# Side-chain replacements in a minibinder against PTS mannose transporter subunit IID

Target sequence, from Propionibacteriaceae and possibly a single domain of the protein: MTHLVIATHAHLADALRDAAGMLLGDVQGVSAVNFVPGQTVAELIAQYTQIVEDTPDTEVLFLVDLFGGSPYNAAVQFIAGRTGFDVVSGVNLPMLLETLIKRMRGVGLVDLVDVAEQGGSSGIRTYHEALARISSAEADADDDESF

Starting binder, a three-helix design of 67 residues: SDDELSEEIDELFEEAEEMLRNGDYSDFQRREFYAELRSARRKRDAGEDLDEIIDELLYLQVIFRFV

Co-folded model of the target and the binder:
């Protein structure tokens, strides 16, 4: 089972893990790392190191908030030259949920990276897109009695 | 096997349809959920990957279920 590390500015990582727990119930194999004022990249790397040492023989996927931010840079530096790791930026709740669902289905790291990227993007919808999807589905219902 | 996946998909659709009928949704929420289930049904009818359809249905159930 791939271990997830959510690493963000402020307490967003904790909040994302809490929200996933509310929606999916008891969520295992997820670490939250908050990057708060006064911390350094070296301290982030130390925390990542401890997490990975506590999850031996496990692939690890980092879900970070901002491309180029300290959580991202620490993750990239931590995994450089190693296998069994990857990093996805732009973490949001749809990304986290899709990744957790696929992980529960036995999907491994390489495919989870694509899942996270696509889940984070496809979970962003506008109201006007929602109206279009509703209209299309209702038009099809006139031609088909099943879902 | 594909037969086992098809049975799982049928069960997931039945569960989602029950949620749609019984859930405490606004008109807009119900129409959105319906639209998503129609989209998943079309993917199945088009012969898309059964594992992907299962995961989509699981995700839809998470989104439309409240604690």
């Amino acid at each position: 089972m791939t271990h997830l590390v959510i690493a963000t500015h402020a307490h967003l990582a904790d909040a994302l893990r809490d929200a996933a727990g509310m929606l999916l119930g008891d969520v295992q194999g997820v670490s939250a790392v908050n990057f708060v004022p006064g911390q350094t990249v070296a301290e982030l790397i130390a925390q990542y190191t401890q997490i990975v040492e506590d999850t031996p023989d496990t692939e690890v996927l980092f879900l970070v908030d901002l491309f180029g931010g300290s959580p991202y840079n620490a993750a990239v530096q931590f995994i450089a030259g190693r296998t069994g790791f990857d990093v996805v930026s732009g973490v949001n709740l749809p990304m986290l949920l899709e990744t957790l669902i696929k992980r529960m289905r036995g999907v491994g790291l390489v495919d989870l990276v694509d899942v996270a990227e696509q889940g984070g993007s496809s979970g962003i919808r506008t109201y006007h897109e929602a109206l279009a999807r509703i209209s299309s589905a209702e038009a099809d219902a006139d031609d088909d009695e099943s879902f | 096997s594909d037969d086992e996946l098809s049975e799982e998909i049928d069960e997931l659709f039945e569960e989602a349809e029950e949620m749609l009928r019984n859930g405490d949704y606004s008109d807009f929420q119900r129409r959105e959920f319906y639209a998503e289930l129609r989209s998943a049904r079309r993917k199945r009818d088009a012969g898309e990957d059964l594992d992907e359809i299962i995961d989509e249905l699981l995700y839809l159930q998470v989104i439309f279920r409240f604690v």

The site on the target had three parts. One helical patch held Leu97, Glu98, Ile101, Lys102 and Arg105, together with Leu23 and Leu24. A second stretch ran from Arg125 to Glu138, and an acidic tail ended in Phe147. All of these are target residues, as is any numbered above 67; every other residue named belongs to the binder.

The structures and binding effects described here, however plausible, were computed and not measured. Each variant was built on the best design so far, called the reference, and compared with it.

## Helices 2 and 3 across the site

The first variant was p.Tyr34Ile/p.Asp55Ser. Binder Tyr34 had packed against target Ala137, Ala141 and Phe147, while Asp55 formed salt bridges with Lys102 and Arg105. The pair was predicted to make the binder bind better, and it became the reference. Ile34 only grazed Ser146 and Phe147, and Ser55 rested against Lys102 without either salt bridge. The thinner contacts did not explain the gain.

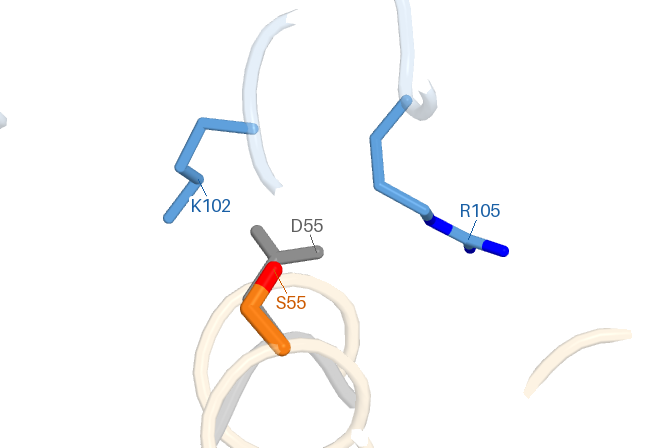
Replacement p.Asp55Ser beside Lys102 and Arg105, with the old side chain gray, the new one orange and target residues blue. Only one of the repeated predictions is pictured each time, with dashes for its possible hydrogen bonds; a bond that most other predictions lack is treated as absent in the text.

In p.Ala35Leu/p.Tyr59His, Ala35 had touched target Ile134, and Tyr59 had lain across Leu97, Glu98 and Ile101. The modelled interface was likely worse than the reference's, and the variant was dropped. Leu35 reached Arg133 and Ala137 as well, while His59 hydrogen-bonded to Glu98 but lost Leu97. The smaller, more polar ring may have covered this largely hydrophobic patch less well.

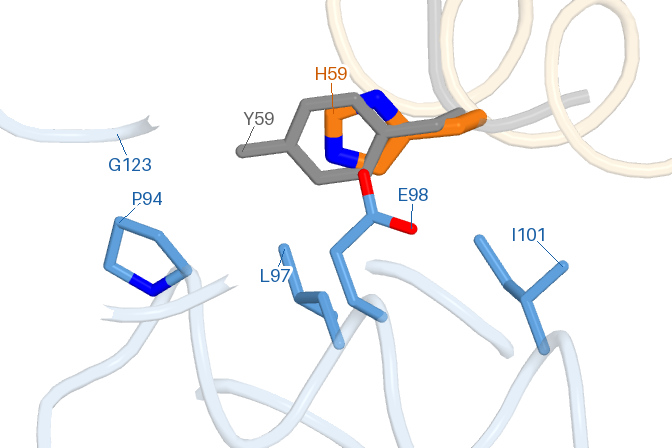
Replacement p.Tyr59His with target Leu97, Glu98 and Ile101.

Next, p.Ala35Ile/p.Ile54Glu altered the same alanine on Ile134 and an isoleucine that brushed target Arg105. Predicted binding was far worse, and the reference stood. No reliable bound arrangement emerged, so there were no new contacts to read. Isoleucine's branching near the backbone may have fitted poorly at 35, or glutamate may have disturbed packing at 54.

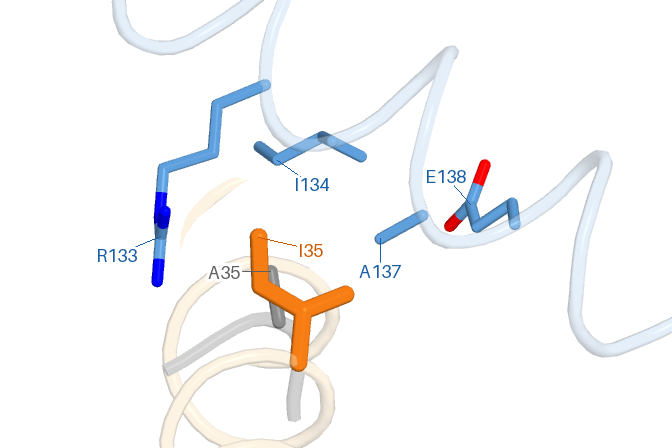
Replacement p.Ala35Ile with target Arg133, Ile134, Ala137 and Glu138.

Variant p.Arg31Glu/p.Tyr59His replaced the tyrosine on the Ile101 patch and an arginine that lay against target Ile134 and paired with Glu138. With these introduced, predicted binding was greatly weakened, and neither was kept. Again the complex could not be modelled with confidence. Reversing the charge facing Glu138 plausibly turned attraction into repulsion, on top of any cost from His59.

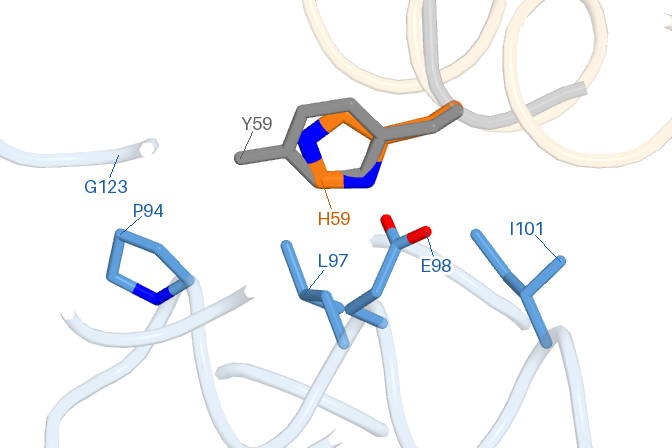
Replacement p.Tyr59His with target Pro94, Leu97, Glu98 and Ile101.

## The edges of the interface

In p.Leu50Lys/p.Phe66Asn, Leu50 had no stable contact with the target, and Phe66 leaned on target Leu23. This variant was predicted to be probably tighter and became the reference. Lys50 stayed clear of the target and Asn66 still met Leu23, while a few contacts elsewhere lapsed, including the salt bridge from Asp51 to Arg105. Nothing at the interface accounted for the improvement.

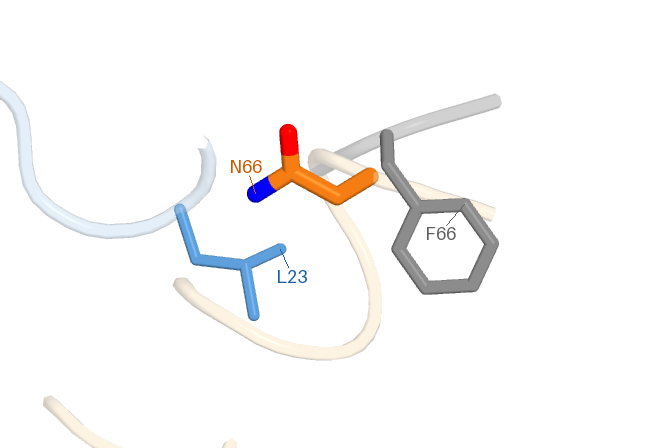
Replacement p.Phe66Asn beside target Leu23.

Then came p.Glu32Leu/p.Arg44Phe/p.Asp51Glu/p.Glu52Asp. Glu32 had packed against target Ile134 and Glu52 had paired with Lys102, whereas Arg44 and Asp51 had no lasting partners. The set made the binder bind better in the prediction, and all four were carried forward. Leu32 gave Ile134 a hydrophobic neighbor, the longer Glu51 reached Arg105, Asp52 kept Lys102, and Phe44 made no steady contact. Leu32 and Glu51 were plausible contributors, though neither was tested alone.

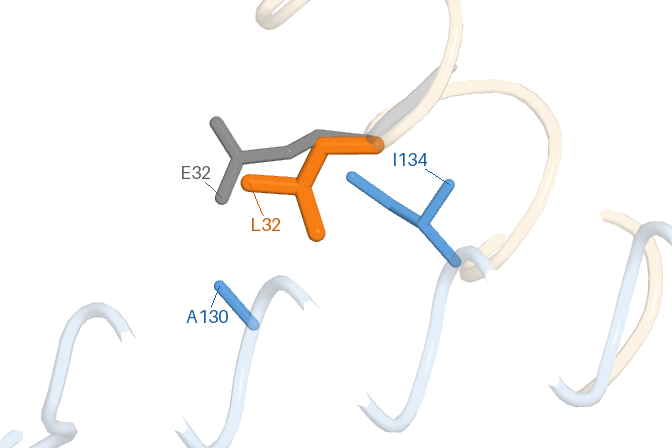
Replacement p.Glu32Leu with target Ala130 and Ile134.

## The aromatic patches and their charged borders

In p.Phe28Ile/p.Glu36Arg, Phe28 had covered target Tyr127, Ala130, Leu131 and Ile134, and Glu36 had formed a salt bridge with Arg133. The computed interface was likely worse than the reference's, so the pair was discarded. Ile28 just skimmed Leu131 and Ile134, and Arg36 sat near the like-charged Arg125. Reduced packing and repulsion could both have contributed.

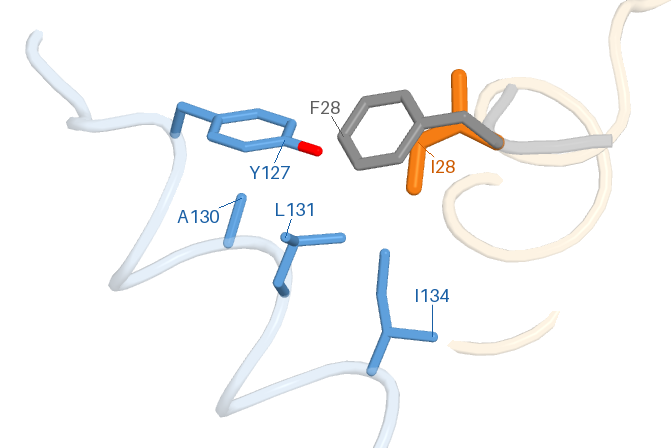
Replacement p.Phe28Ile with target Tyr127, Ala130, Leu131 and Ile134.

Variant p.Glu36Ala/p.Glu51Lys replaced the acidic partners of target Arg133 and Arg105, respectively. Under these replacements, predicted binding was much worse, and the reference was unchanged. Ala36 had no steady partner, and Lys51 only brushed Lys102. Losing both salt bridges, while adding positive charge beside a basic patch, was the likely cause.

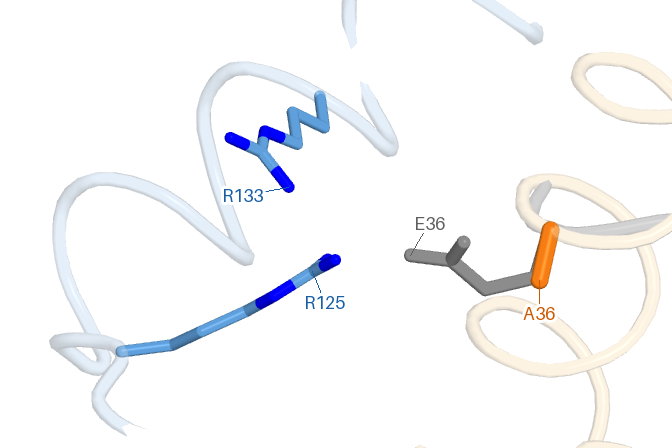
Replacement p.Glu36Ala with target Arg125 and Arg133.

Variant p.Phe28Met/p.Ser39Phe changed the ring spanning the Tyr127 to Ile134 patch and a serine hydrogen-bonded to target Arg133. Modelled binding was left essentially unchanged, and the variant was not adopted. Met28 retained only Leu131, while Phe39 packed against Arg133 and Ala137. Surface buried at 39 may have offset that given up at 28.

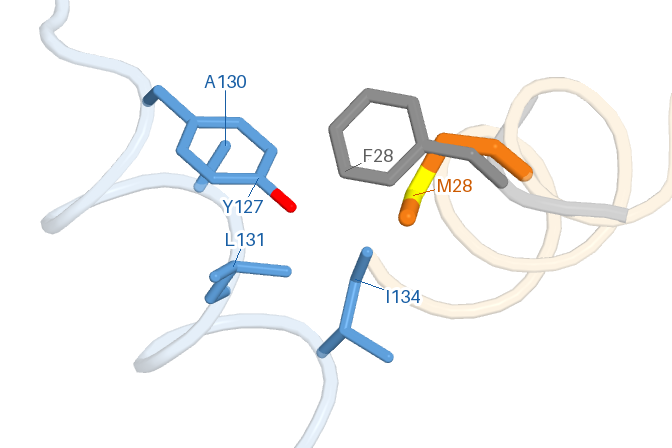
Replacement p.Phe28Met with target Tyr127, Ala130, Leu131 and Ile134.

In p.Glu8Trp/p.Tyr59Met, Glu8 had paired with target Arg105, and Tyr59 had covered Leu97, Glu98 and Ile101. The prediction was for probably much looser binding, and the pair was set aside. Trp8 lay against Arg105 without a salt bridge, and Met59 touched the same residues as tyrosine had. The lost charge pair may have been costly, as may exchanging a rigid ring for a flexible chain.

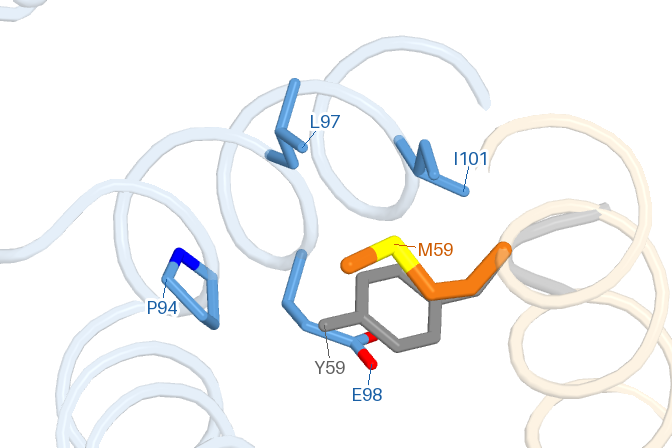
Replacement p.Tyr59Met with target Leu97, Glu98 and Ile101.

## Helix 2 and the target's tail

For p.Ile34Val/p.Ala35Tyr, the old contacts were with target Phe147 and Ile134, respectively. The binder was predicted to bind about as before, and the reference stayed. Val34 kept Phe147, and Tyr35 spread over Arg133, Ile134 and Ala137, but the salt bridge from Glu36 to Arg133 disappeared. Position 35 apparently had room for a large residue, so bulk alone was unlikely to explain the earlier leucine and isoleucine results.

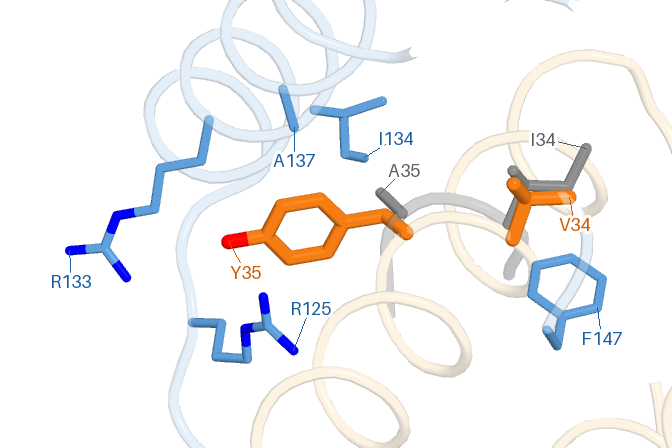
Replacements p.Ile34Val/p.Ala35Tyr with target Arg133, Ile134, Ala137 and Phe147.

Both residues changed in p.Leu37Val/p.Arg41Lys had packed against target Phe147. The modelled interface was likely equal to the reference's, and neither replacement was retained. Val37 and Lys41 still met the ring, suggesting that this pocket tolerated somewhat smaller side chains of similar chemistry.

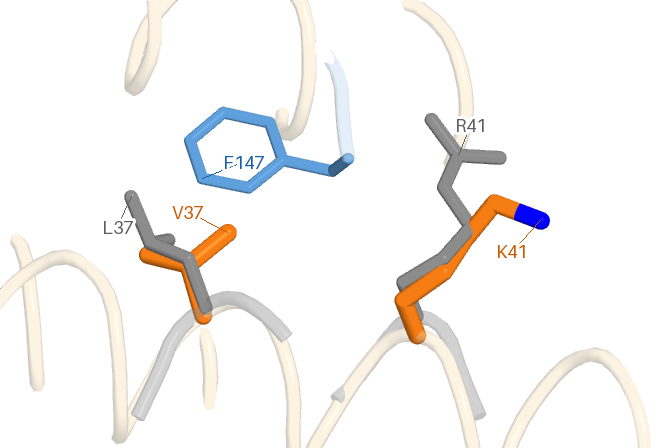
Replacements p.Leu37Val/p.Arg41Lys around target Phe147.

In p.Arg38Lys/p.Val62Tyr, Arg38 had hydrogen-bonded to the backbone of target Ala137 and touched Phe147, while Val62 sat against Leu23 and Leu24. Predicted binding was essentially unaffected, and the reference remained. Lys38 preserved arginine's contacts and also packed against Ala137; Tyr62 exchanged Leu23 for Ile101. The new interactions seemed roughly equivalent to the old.

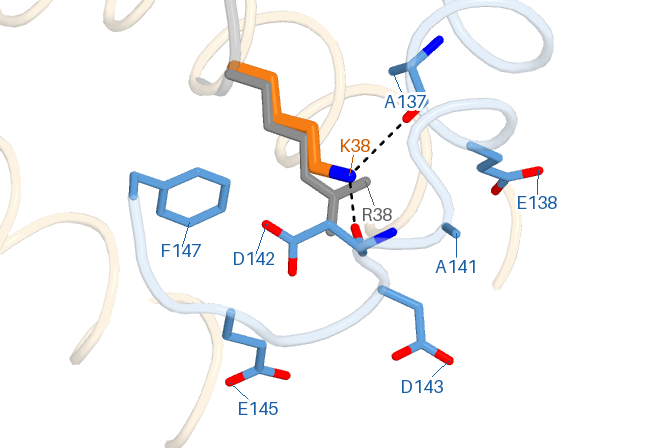
Replacement p.Arg38Lys with target Ala137, Glu138, Asp143 and Phe147.

Variant p.Arg38Lys/p.Val62Ala started from those same contacts, Arg38 on Ala137 and Phe147 and Val62 on the two target leucines. Its introduction improved predicted binding, and it became the reference. Lys38 now hydrogen-bonded to the backbones of Ala137 and Asp140, packed against Asp143 and formed a salt bridge with Asp144, while Ala62 only grazed the leucines. Since the previous variant differed only at 62, alanine was favored over tyrosine there, perhaps because it let the binder settle with Lys38 better placed in the acidic tail.

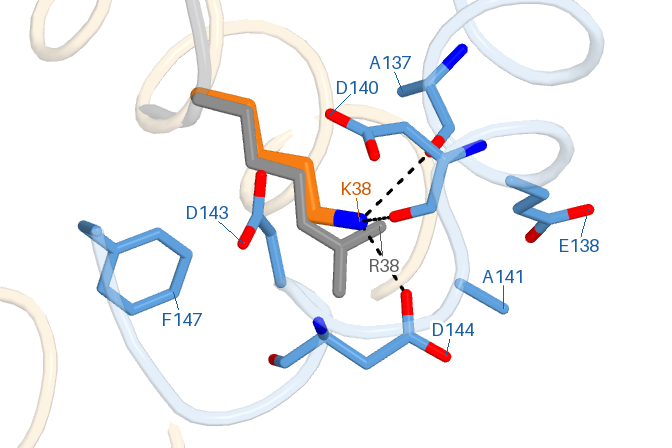
Replacement p.Arg38Lys with target Ala137, Asp140, Asp143, Asp144 and Phe147.

## Outer positions and the helix around Ile134

Neither residue replaced in p.Glu14Ala/p.Asp45Arg had held a steady contact with the target. The variant was predicted to be probably indistinguishable from the reference and was not kept. Ala14 remained out of contact, while Arg45 paired with target Asp143 and binder Arg42 with Asp140; Arg41 lost a hydrogen bond to the Phe147 backbone. Extra salt bridges to a presumably exposed, mobile tail may have been worth little.

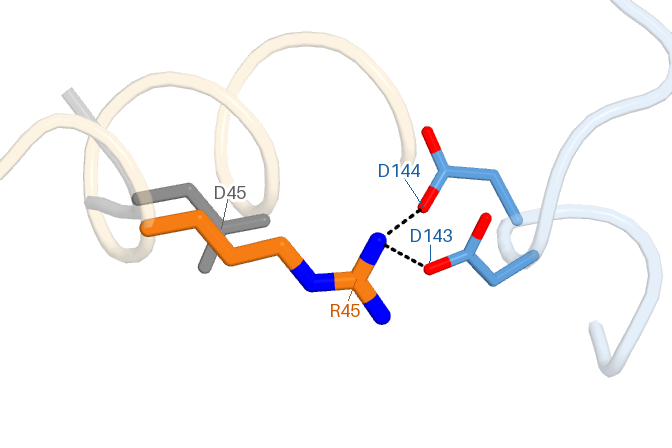
Replacement p.Asp45Arg with target Asp143 and Asp144.

Variant p.Arg31Tyr/p.Asp52Trp replaced Arg31, which touched target Ile134 and paired with Glu138, and Asp52, which paired with Lys102. It made the binder bind far worse in the model and was dropped. Tyr31 still packed against Ile134 and Trp52 against Lys102, but both salt bridges were gone. Aromatic packing apparently could not substitute for complementary charge at one or both positions.

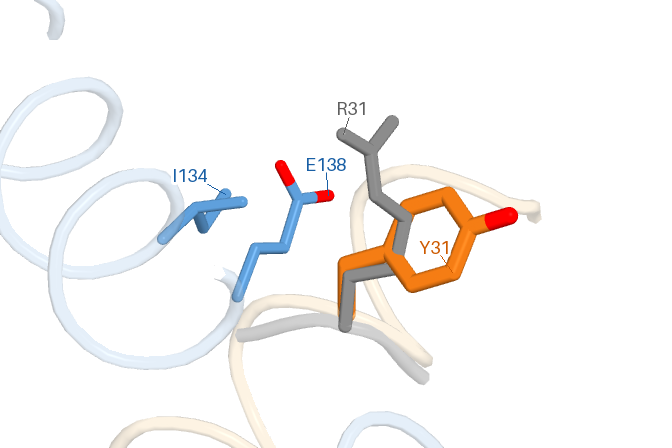
Replacement p.Arg31Tyr with target Ile134 and Glu138.

In p.Glu36Asp/p.Val67Gln, Glu36 had bridged target Arg125 and Arg133, and the terminal Val67 had no regular partner. The predicted interface was likely on a par with the reference's, which stayed in place. Asp36 kept both salt bridges, and Gln67 remained free. Charge seemed to matter more than length at 36.

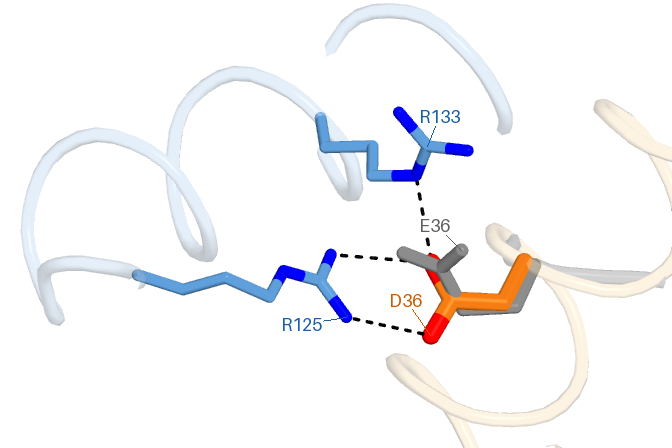
Replacement p.Glu36Asp with target Arg125 and Arg133.

In p.Glu17Leu/p.Phe28Gln, Glu17 had rested against target Phe147, and Phe28 against Tyr127 and Ile134. Under this pair, computed binding was worse, and the variant was discarded. Leu17 kept Phe147, but Gln28 made no lasting contact. Uncovering the hydrophobic patch was the more likely cause, although the replacements were not separated.

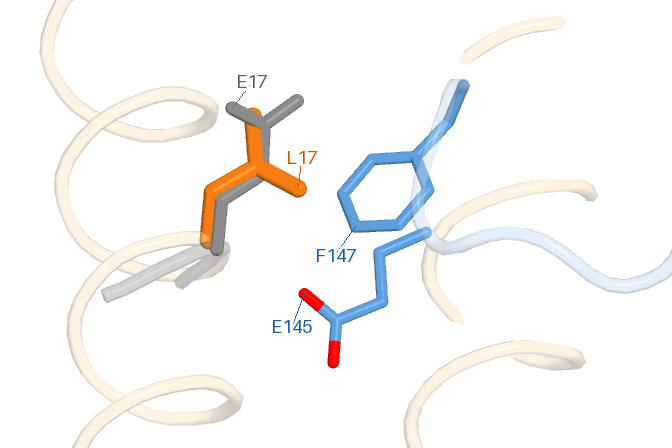
Replacement p.Glu17Leu with target Glu145 and Phe147.

## The whole interface

The best design overall was the reference established by p.Arg38Lys/p.Val62Ala, which also carried p.Glu32Leu/p.Tyr34Ile/p.Arg44Phe/p.Leu50Lys/p.Asp51Glu/p.Glu52Asp/p.Asp55Ser/p.Phe66Asn. It was predicted to bind far better than the starting design, with a confidently modelled interface.

Final sequence: SDDELSEEIDELFEEAEEMLRNGDYSDFQRRLFIAELKSARRKFDAGEDKEDIISELLYLQAIFRNV

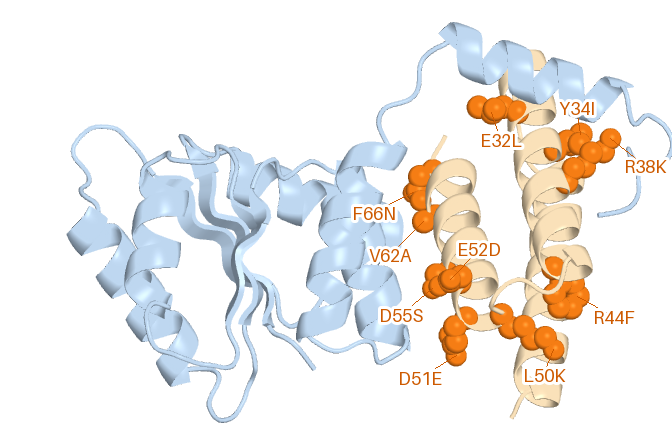
The whole final complex, with the target pale blue, the binder pale orange and side chains that differ from the start as orange spheres.

The predictions favored hydrophobic cover in three places. Binder Phe28 and Leu32 lay over the target patch around Ile134, and Leu58 and Tyr59 over the one around Ile101. Phe13, Leu20, Ile34, Leu37 and the aliphatic parts of Glu17, Lys38 and Arg41 surrounded target Phe147, with some latitude in size at 34, 37 and 41.

Around these patches, they favored complementary charges: binder acids at 8 and 51 for target Arg105, at 52 for Lys102, and at 36 for Arg125 and Arg133. Arginine at 31 suited Glu138, and lysine at 38, combined with alanine at 62, suited the acidic tail.

Because replacements always came in groups, the cautions apply to combinations. The predictions disfavored variants that removed or reversed the charges at 8, 31, 36, 51 or 52, replaced Tyr59, put isoleucine or glutamine at 28, or joined isoleucine at 35 with glutamate at 54. They did not simply favor more contacts: added salt bridges to the tail brought no clear predicted gain, whereas the design that gave up those of Asp55 came out ahead.